The target is a high-potential iron-sulfur protein from Gammaproteobacteria, possibly one domain of it: MPKIKESDPIAQSLKYVHDASSVDPAQRANPAADQTCANCALVQGPDGDEWRPCQIFPGKLVNAAGWCSVWAPQA

The starting binder is a nanobody (VHH) of 124 residues: EVQLVESGGGLVRAGGSLRLSCAASLRGLTGDLILMGWFRQDPGKEREFVAAILWDDGVTSYPDSVKGRFTISKDNARNAVYLQMNNLKPEDTAVYYCAVGVFDYDYRRLYDYWGQGTQVTVSS

Structure prediction before any mutation:
Amino acid sequence: MPKIKESDPIAQSLKYVHDASSVDPAQRANPAADQTCANCALVQGPDGDEWRPCQIFPGKLVNAAGWCSVWAPQA
Amino acid sequence: EVQLVESGGGLVRAGGSLRLSCAASLRGLTGDLILMGWFRQDPGKEREFVAAILWDDGVTSYPDSVKGRFTISKDNARNAVYLQMNNLKPEDTAVYYCAVGVFDYDYRRLYDYWGQGTQVTVSS
Repeated sequence: MPKIKESDPIAQSLKYVHDASSVDPAQRANPAADQTCANCALVQGPDGDEWRPCQIFPGKLVNAAGWCSVWAPQA
Repeated sequence: EVQLVESGGGLVRAGGSLRLSCAASLRGLTGDLILMGWFRQDPGKEREFVAAILWDDGVTSYPDSVKGRFTISKDNARNAVYLQMNNLKPEDTAVYYCAVGVFDYDYRRLYDYWGQGTQVTVSS
């Protein structure tokens, strides 16, 4: 399964980045200090993997340290 | 409630074309982001992503296995998505599912809805 590119149109549309720390705080609804794909409710695959599937980016792996504008807290 | 109805499946010879349709009842559905798409499942295999479109801006996504052969499109007036499948191959044989993902920013939750599927069979 290919890794998502930050340049992919769907990634740009949802403001996905590989490194959550690079996100301008003005671009987020919440402070991003601890928000990453690794703790996102939409991420799939084994915990601890660097690259994981994501429900909002079908067919692509996201970086566990990444972030996107639809980040959701785990229950 | 969201309802998804697929149609357009059937039997076609290799090299042929089919067009799948998915009519969506989205009335009462509230959300900040709507992603519509197609998935397929071969017996004994996991469900495979085929195509997606972001409803508002029309951005599409495809895996390499279908890129250039399959095209997703939408009809806003009918709340429908279509999958044009050209140059079909026997390995495209599968049950094809329409799906809708709805992200609600206030609840920060993805709701997903799936159709019942339509069979596509490509004979050599």

The site combines helical target residues (Pro9, Ile10, Ser13, Leu14) with loops that include Leu42, Gln55 to Lys60 and Ser69 to Pro73. The binder's CDR2 faces the helical part, while CDR3 lies across the loops. Its CDR1 residues Leu33 and Leu35 meet target Leu14 and Pro58 respectively, and framework Phe49 covers target Pro58 and Gly59. Numbering is sequential along each chain and follows no antibody scheme.

All structures and outcomes here are a model's predictions, not laboratory measurements. Each mutant is built on the running best and compared with it, beginning with the starting binder.

Changing Val59 to Glu in CDR2 decreases predicted affinity sharply. Valine rests against target Pro9 and Ile10, whereas the mutant has no reliably modelled binding position. Glutamate is longer and charged, and probably suits this nonpolar spot poorly.

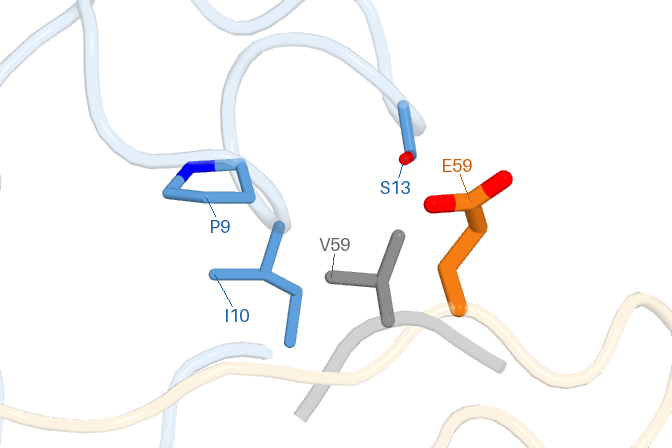
Val59 to Glu beside target Pro9, Ile10 and Ser13, with the old side chain gray, the new one orange and target residues blue. Throughout, dashed lines are the polar contacts of just the one model drawn; the discussion ignores those that don't recur across predictions.

With Leu33 to Phe, Tyr105 to Asn and Leu110 to Gly, predicted affinity decreases greatly. Originally Leu33 touches target Leu14, Tyr105 grazes target Ser69, and Leu110 sits against target Leu42, Gln55 and Ile56. The new contacts are uncertain. Glycine removes the whole side chain at 110, a plausible cost, but the edits cannot be judged separately.

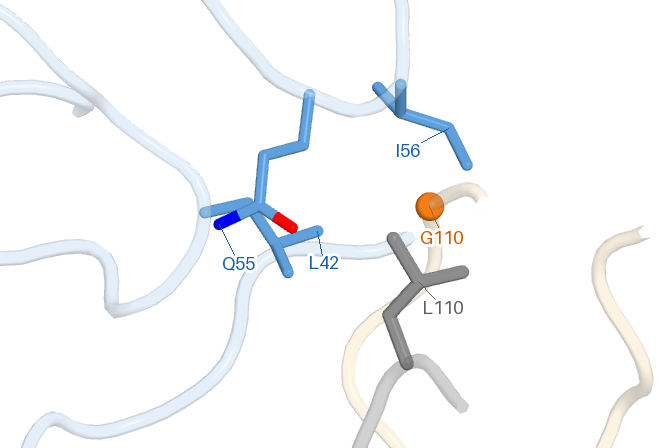
Leu110 to Gly near target Leu42, Gln55 and Ile56, overlaid on the earlier pose.

Asp57 to Pro, Arg108 to Ser and Leu110 to Thr together bring a large decrease in predicted affinity. Proline cannot reproduce Asp57's side-chain hydrogen bond to target Ser13. Serine lacks the reach of Arg108, which lies along target Trp71, Ala72 and Pro73, and threonine offers less nonpolar surface than leucine. Any of these could matter, and no dependable pose emerges.

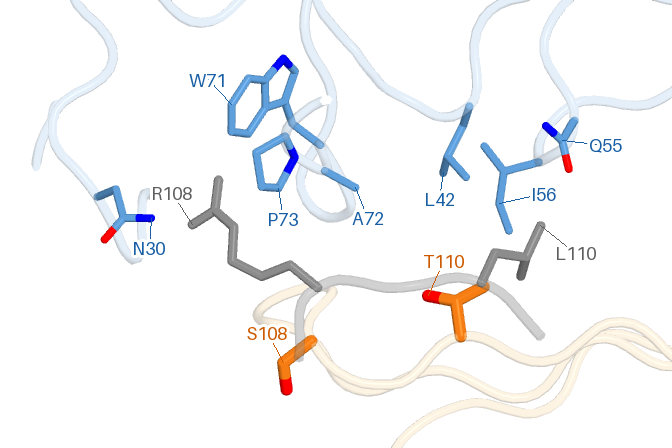
Leu110 to Thr and Arg108 to Ser near target Leu42, Ile56 and Trp71 to Pro73, overlaid on the earlier pose.

Asp57 to His, made alone, decreases predicted affinity steeply, and the binder can no longer be placed with confidence. Histidine can form hydrogen bonds, so polarity alone seems insufficient here. Its ring may be unable to meet target Ser13 with the geometry of the compact aspartate.

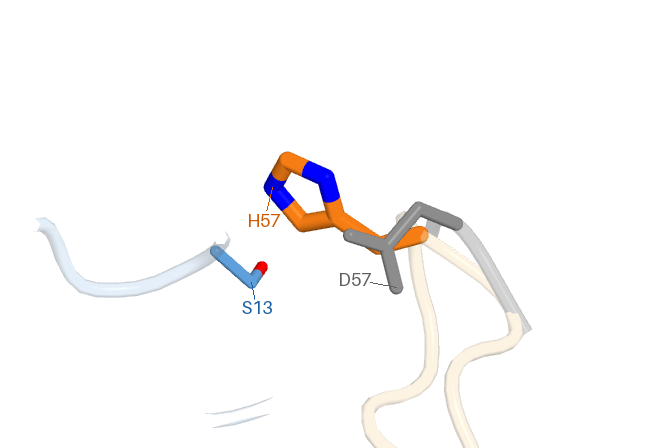
Asp57 to His beside target Ser13, overlaid on the earlier pose.

The mutant with Val59 to Met and Arg108 to Ile shows a large decrease in predicted affinity. Its pose is unresolved. Methionine may be too long for the space by target Pro9 and Ile10, while the short, branched isoleucine may fail to follow arginine's path along target Trp71 to Pro73.

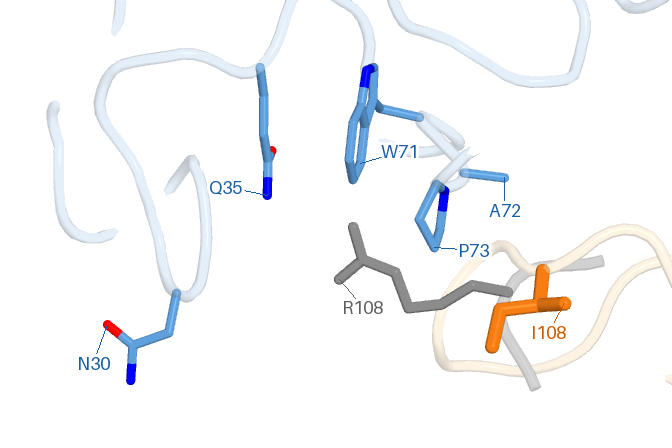
Arg108 to Ile near target Asn30, Gln35, Trp71, Ala72 and Pro73.

Leu33 to Phe with Phe103 to Leu leaves predicted affinity about the same. Position 33 loses its contact with target Leu14 and position 103 its contact with target Val70, with neither new side chain finding a lasting partner. Binder Asp112 gains a hydrogen bond to target Gln55, which may compensate. The starting binder remains the running best.

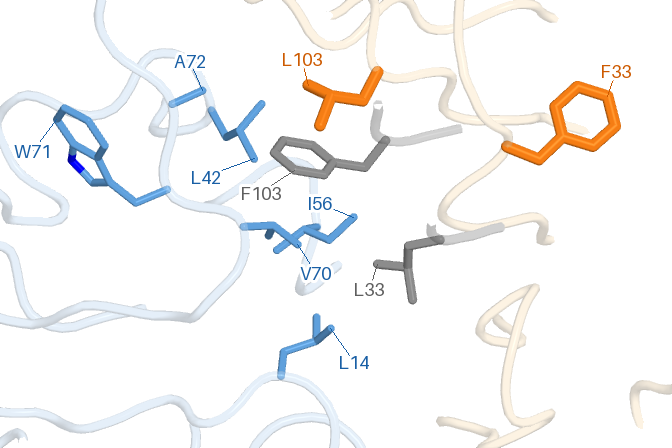
Phe103 to Leu and Leu33 to Phe among target Leu14, Leu42, Ile56 and Val70.

For Asp57 to Glu, Phe103 to Asp and Leu110 to Phe, the decrease in predicted affinity is large. No trustworthy pose shows which edit matters most. Glutamate lengthens the hydrogen-bonding partner of target Ser13, aspartate brings charge toward nonpolar target Val70, and phenylalanine adds bulk by target Leu42 and Ile56.

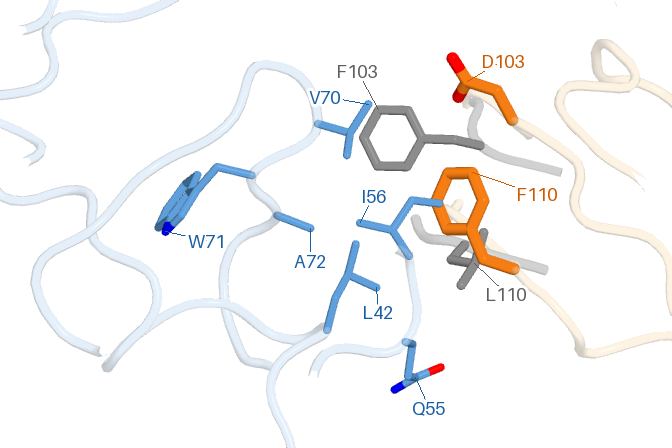
Leu110 to Phe and Phe103 to Asp near target Leu42, Ile56 and Val70, overlaid on the earlier pose.

Combining Asp57 to Leu with Tyr105 to Ser decreases predicted affinity substantially and leaves the binding position in doubt. Leucine is close to aspartate in shape but cannot hydrogen-bond to target Ser13 through its side chain. That is a likely cost, although removing the ring near target Ser69 could contribute.

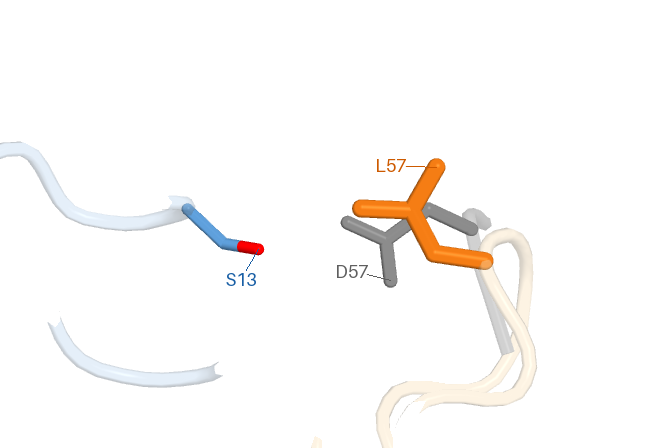
Asp57 to Leu beside target Ser13.

When Leu54 to Thr accompanies Tyr105 to Ser, predicted affinity decreases. Leu54 in CDR2 leans on target Ile10, and the shorter, more polar threonine may cover it less well. Position 105 also shrinks, and the mutant's contacts are too uncertain to separate the effects.

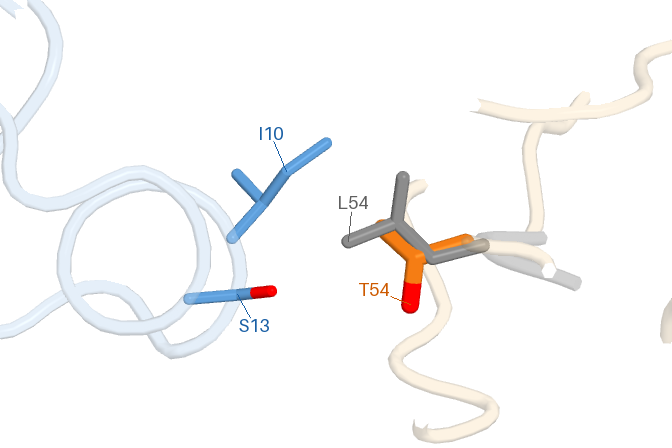
Leu54 to Thr near target Ile10 and Ser13.

Val59 to Ile, Tyr105 to Phe and Leu110 to Ile also decrease predicted affinity. These conservative edits add a carbon beside target Pro9 and Ile10, remove a hydroxyl near target Ser69, and move a branch point by target Leu42 and Ile56. The pose is unreliable, but the result suggests that shape matters as well as hydrophobicity.

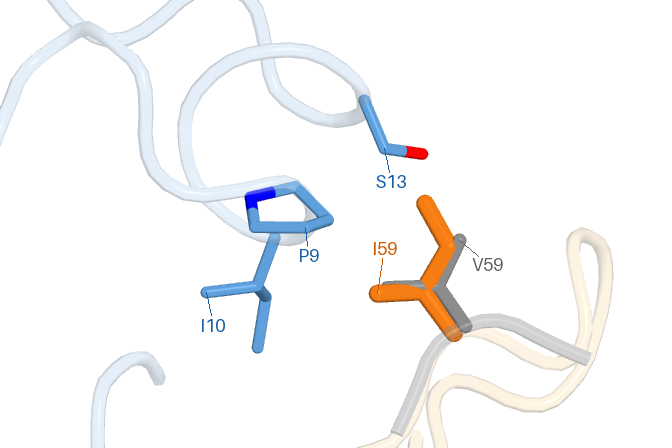
Val59 to Ile beside target Pro9, Ile10 and Ser13.

On its own, Leu54 to Thr causes a large decrease in predicted affinity, again without a settled pose. This isolates the edit and supports a role for leucine's nonpolar contact with target Ile10. The contacts do not explain why the loss is milder alongside Tyr105 to Ser.

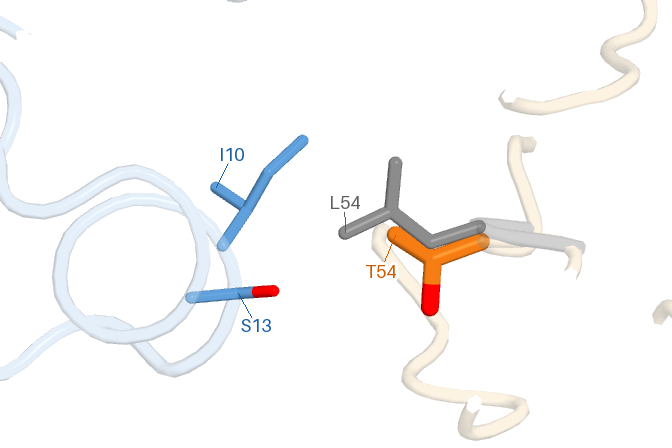
Leu54 to Thr near target Ile10 and Ser13, overlaid on the earlier pose.

Val59 to Ala with Tyr105 to Phe increases predicted affinity greatly. Alanine keeps the contacts with target Pro9 and Ile10 using less bulk. Phe105 settles against target Val70, where tyrosine only brushed target Ser69. Binder Arg108 leaves target Pro73 and forms hydrogen bonds to the backbone of target Ser69 and Trp71.

A smaller residue at 59 and a less polar ring at 105 may let the surfaces fit more closely, though neither edit is tested alone. Both carry forward in the new running best.

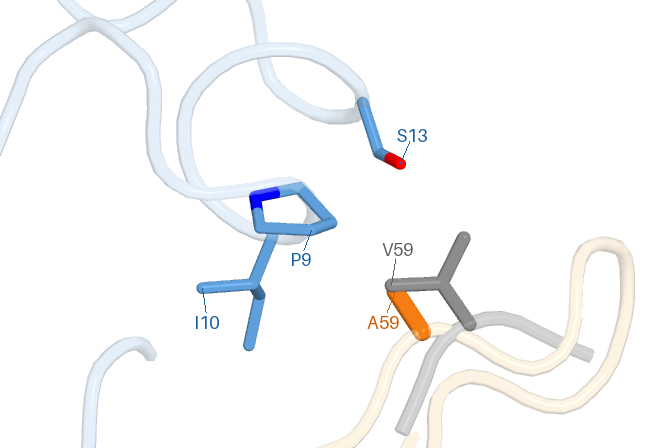
Val59 to Ala beside target Pro9, Ile10 and Ser13.

Ser61 to Lys, in CDR2, decreases predicted affinity markedly. Serine only skims target Pro58 and Lys60, and the mutant cannot be positioned reliably. A long side chain may crowd this edge of the site, and its positive charge could also repel target Lys60.

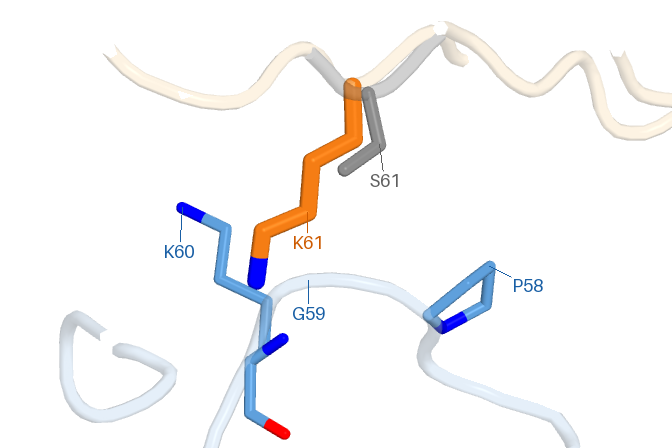
Ser61 to Lys near target Pro58, Gly59 and Lys60, overlaid on the earlier pose.

Phe103 to Asn likewise produces a large decrease in predicted affinity. In the running best, this CDR3 ring contacts target Leu42 and Val70; with asparagine the pose is uncertain. Since leucine is tolerated in an earlier mutant, the position probably needs nonpolar character more than an aromatic ring.

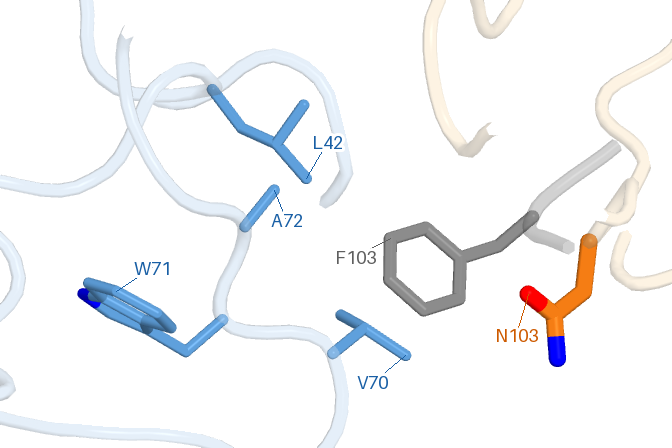
Phe103 to Asn near target Leu42, Val70, Trp71 and Ala72, overlaid on the earlier pose.

With Leu54 to Phe and Ala59 to Thr, predicted affinity decreases heavily, and no convincing pose remains. Both original residues touch target Ile10, with Ala59 also meeting target Pro9. Both replacements are larger, so crowding is plausible, but either could be responsible.

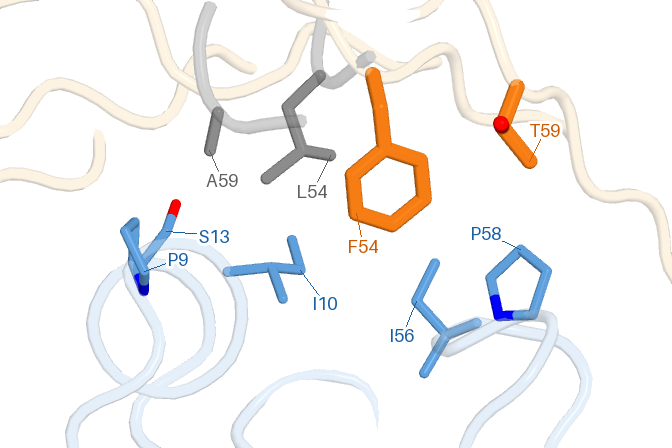
Leu54 to Phe and Ala59 to Thr near target Pro9, Ile10, Ser13, Ile56 and Pro58.

Asp106 to Arg in CDR3 increases predicted affinity. Neither side chain makes a persistent target contact, although binder Ser61 now rests against target Ile10. The contacts offer no direct explanation; reversing the charge might affect the loop's shape or longer-range electrostatics. Arg106 joins the running best.

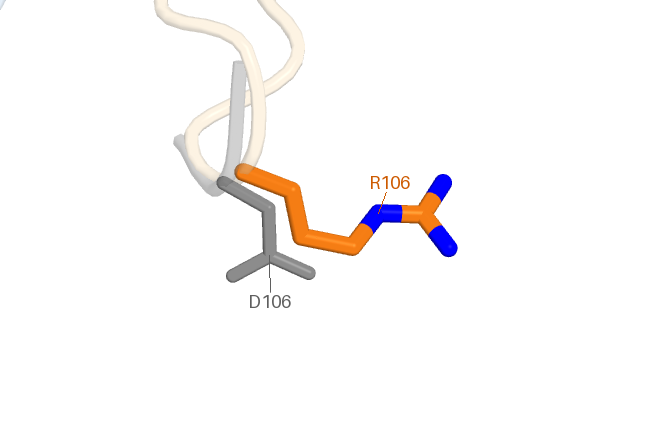
Asp106 to Arg, with no target residue close enough to draw.

Thr30 to Gly with Asp57 to Asn leaves predicted affinity essentially unchanged. Position 30 in CDR1 stays clear of the target, and binder Leu54 loses a contact with target Leu14. Asn57 preserves the hydrogen bond to target Ser13, suggesting that size and polar geometry matter more here than negative charge. This mutant is not carried forward.

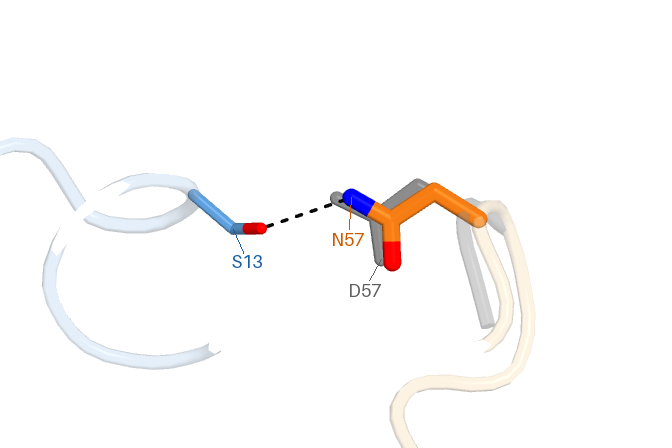
Asp57 to Asn beside target Ser13.

Ser61 to Met and Arg108 to Phe together decrease predicted affinity by a wide margin. Methionine keeps serine's contact with target Ile10 and also reaches target Phe57, Pro58 and Lys60, while binder Ala59 loses touch with target Ile10. Phe108 lies against target Ala72 and Pro73, giving up arginine's contact with target Pro31 and its hydrogen bonds to the backbone of target Ser69 and Trp71. The added nonpolar contact apparently cannot offset the lost bonds, possible crowding at 61, or both.

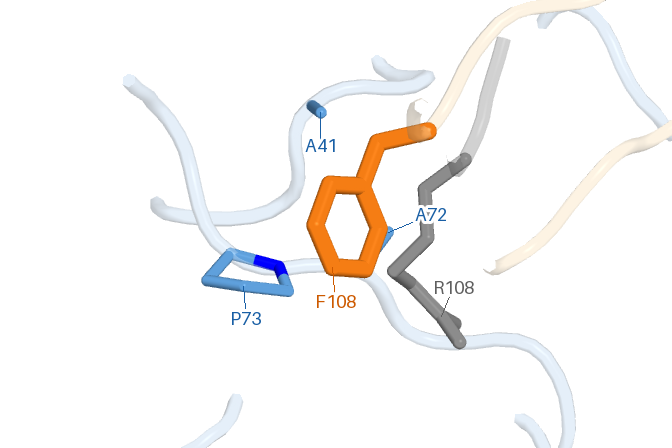
Arg108 to Phe near target Ala41, Ala72 and Pro73, with the old binder overlaid on the new pose.

Met36 to Leu, Asp57 to Asn and Gly101 to Lys increase predicted affinity. Position 36 in CDR1 has no lasting target contact before or after, and Asn57 keeps the bond to target Ser13. Where glycine made no steady contact, Lys101 in CDR3 lies against target Gln55 and Ile56 and hydrogen-bonds to the Gln55 backbone. Binder Leu33 gains contact with target Ile56 as Leu110 loses it, and Leu54 lets go of target Leu14.

Lysine's nonpolar stem and hydrogen-bonding tip offer a plausible explanation, but its effect is not isolated. All three edits enter the running best.

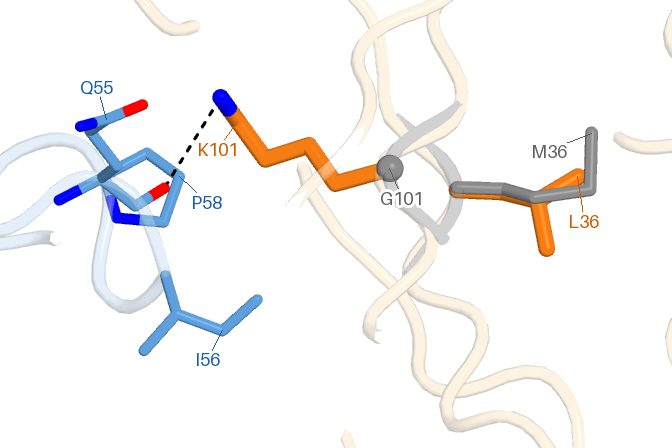
Gly101 to Lys and Met36 to Leu near target Gln55, Ile56 and Pro58.

That mutant is the overall best, with a confidently modelled interface and a large increase in predicted affinity over the start. It carries Met36 to Leu, Asp57 to Asn, Val59 to Ala, Gly101 to Lys, Tyr105 to Phe and Asp106 to Arg.

Its sequence is: EVQLVESGGGLVRAGGSLRLSCAASLRGLTGDLILLGWFRQDPGKEREFVAAILWDNGATSYPDSVKGRFTISKDNARNAVYLQMNNLKPEDTAVYYCAVKVFDFRYRRLYDYWGQGTQVTVSS

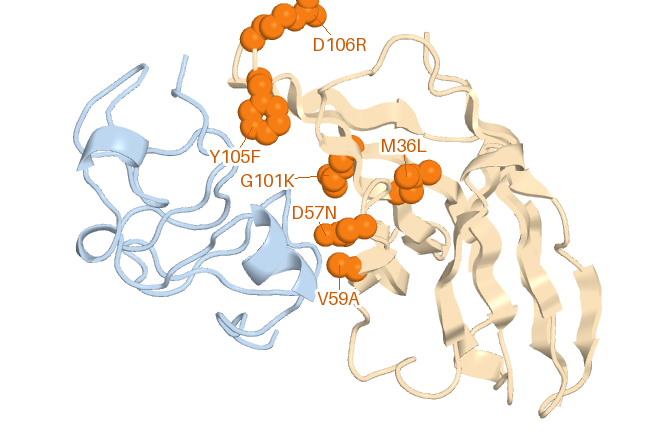
The final complex, with the target pale blue, the binder pale orange and side chains that differ from the start as orange spheres.

Against this target, the predictions favor closely fitted nonpolar side chains supported by well-placed hydrogen bonds. At the helical part, they favor binder Leu54 on target Ile10, a small Ala59 by target Pro9 and Ile10, and Asp or Asn at 57 for target Ser13. Binder Leu33, Leu35, Phe39 and Phe49 together cover target Leu14, Ile56 and Pro58.

In CDR3, they favor nonpolar residues at binder positions 103 and 105 over target Val70, and Leu110 against target Leu42 and Gln55. Long hydrogen-bond donors appear to suit the target's exposed backbone: Arg108 at Ser69 and Trp71, and Lys101 at Gln55. Arg106 is favored too, for no clear structural reason.

The predictions disfavor charge or extra bulk at binder position 59, long side chains at 61, polar replacements at 54 or 103, and a residue at 57 that departs from the short, polar shape of Asp and Asn. Every mutant replacing Arg108 or Leu110 also has lower predicted affinity, though each carries other edits, so the case for keeping those residues is less direct.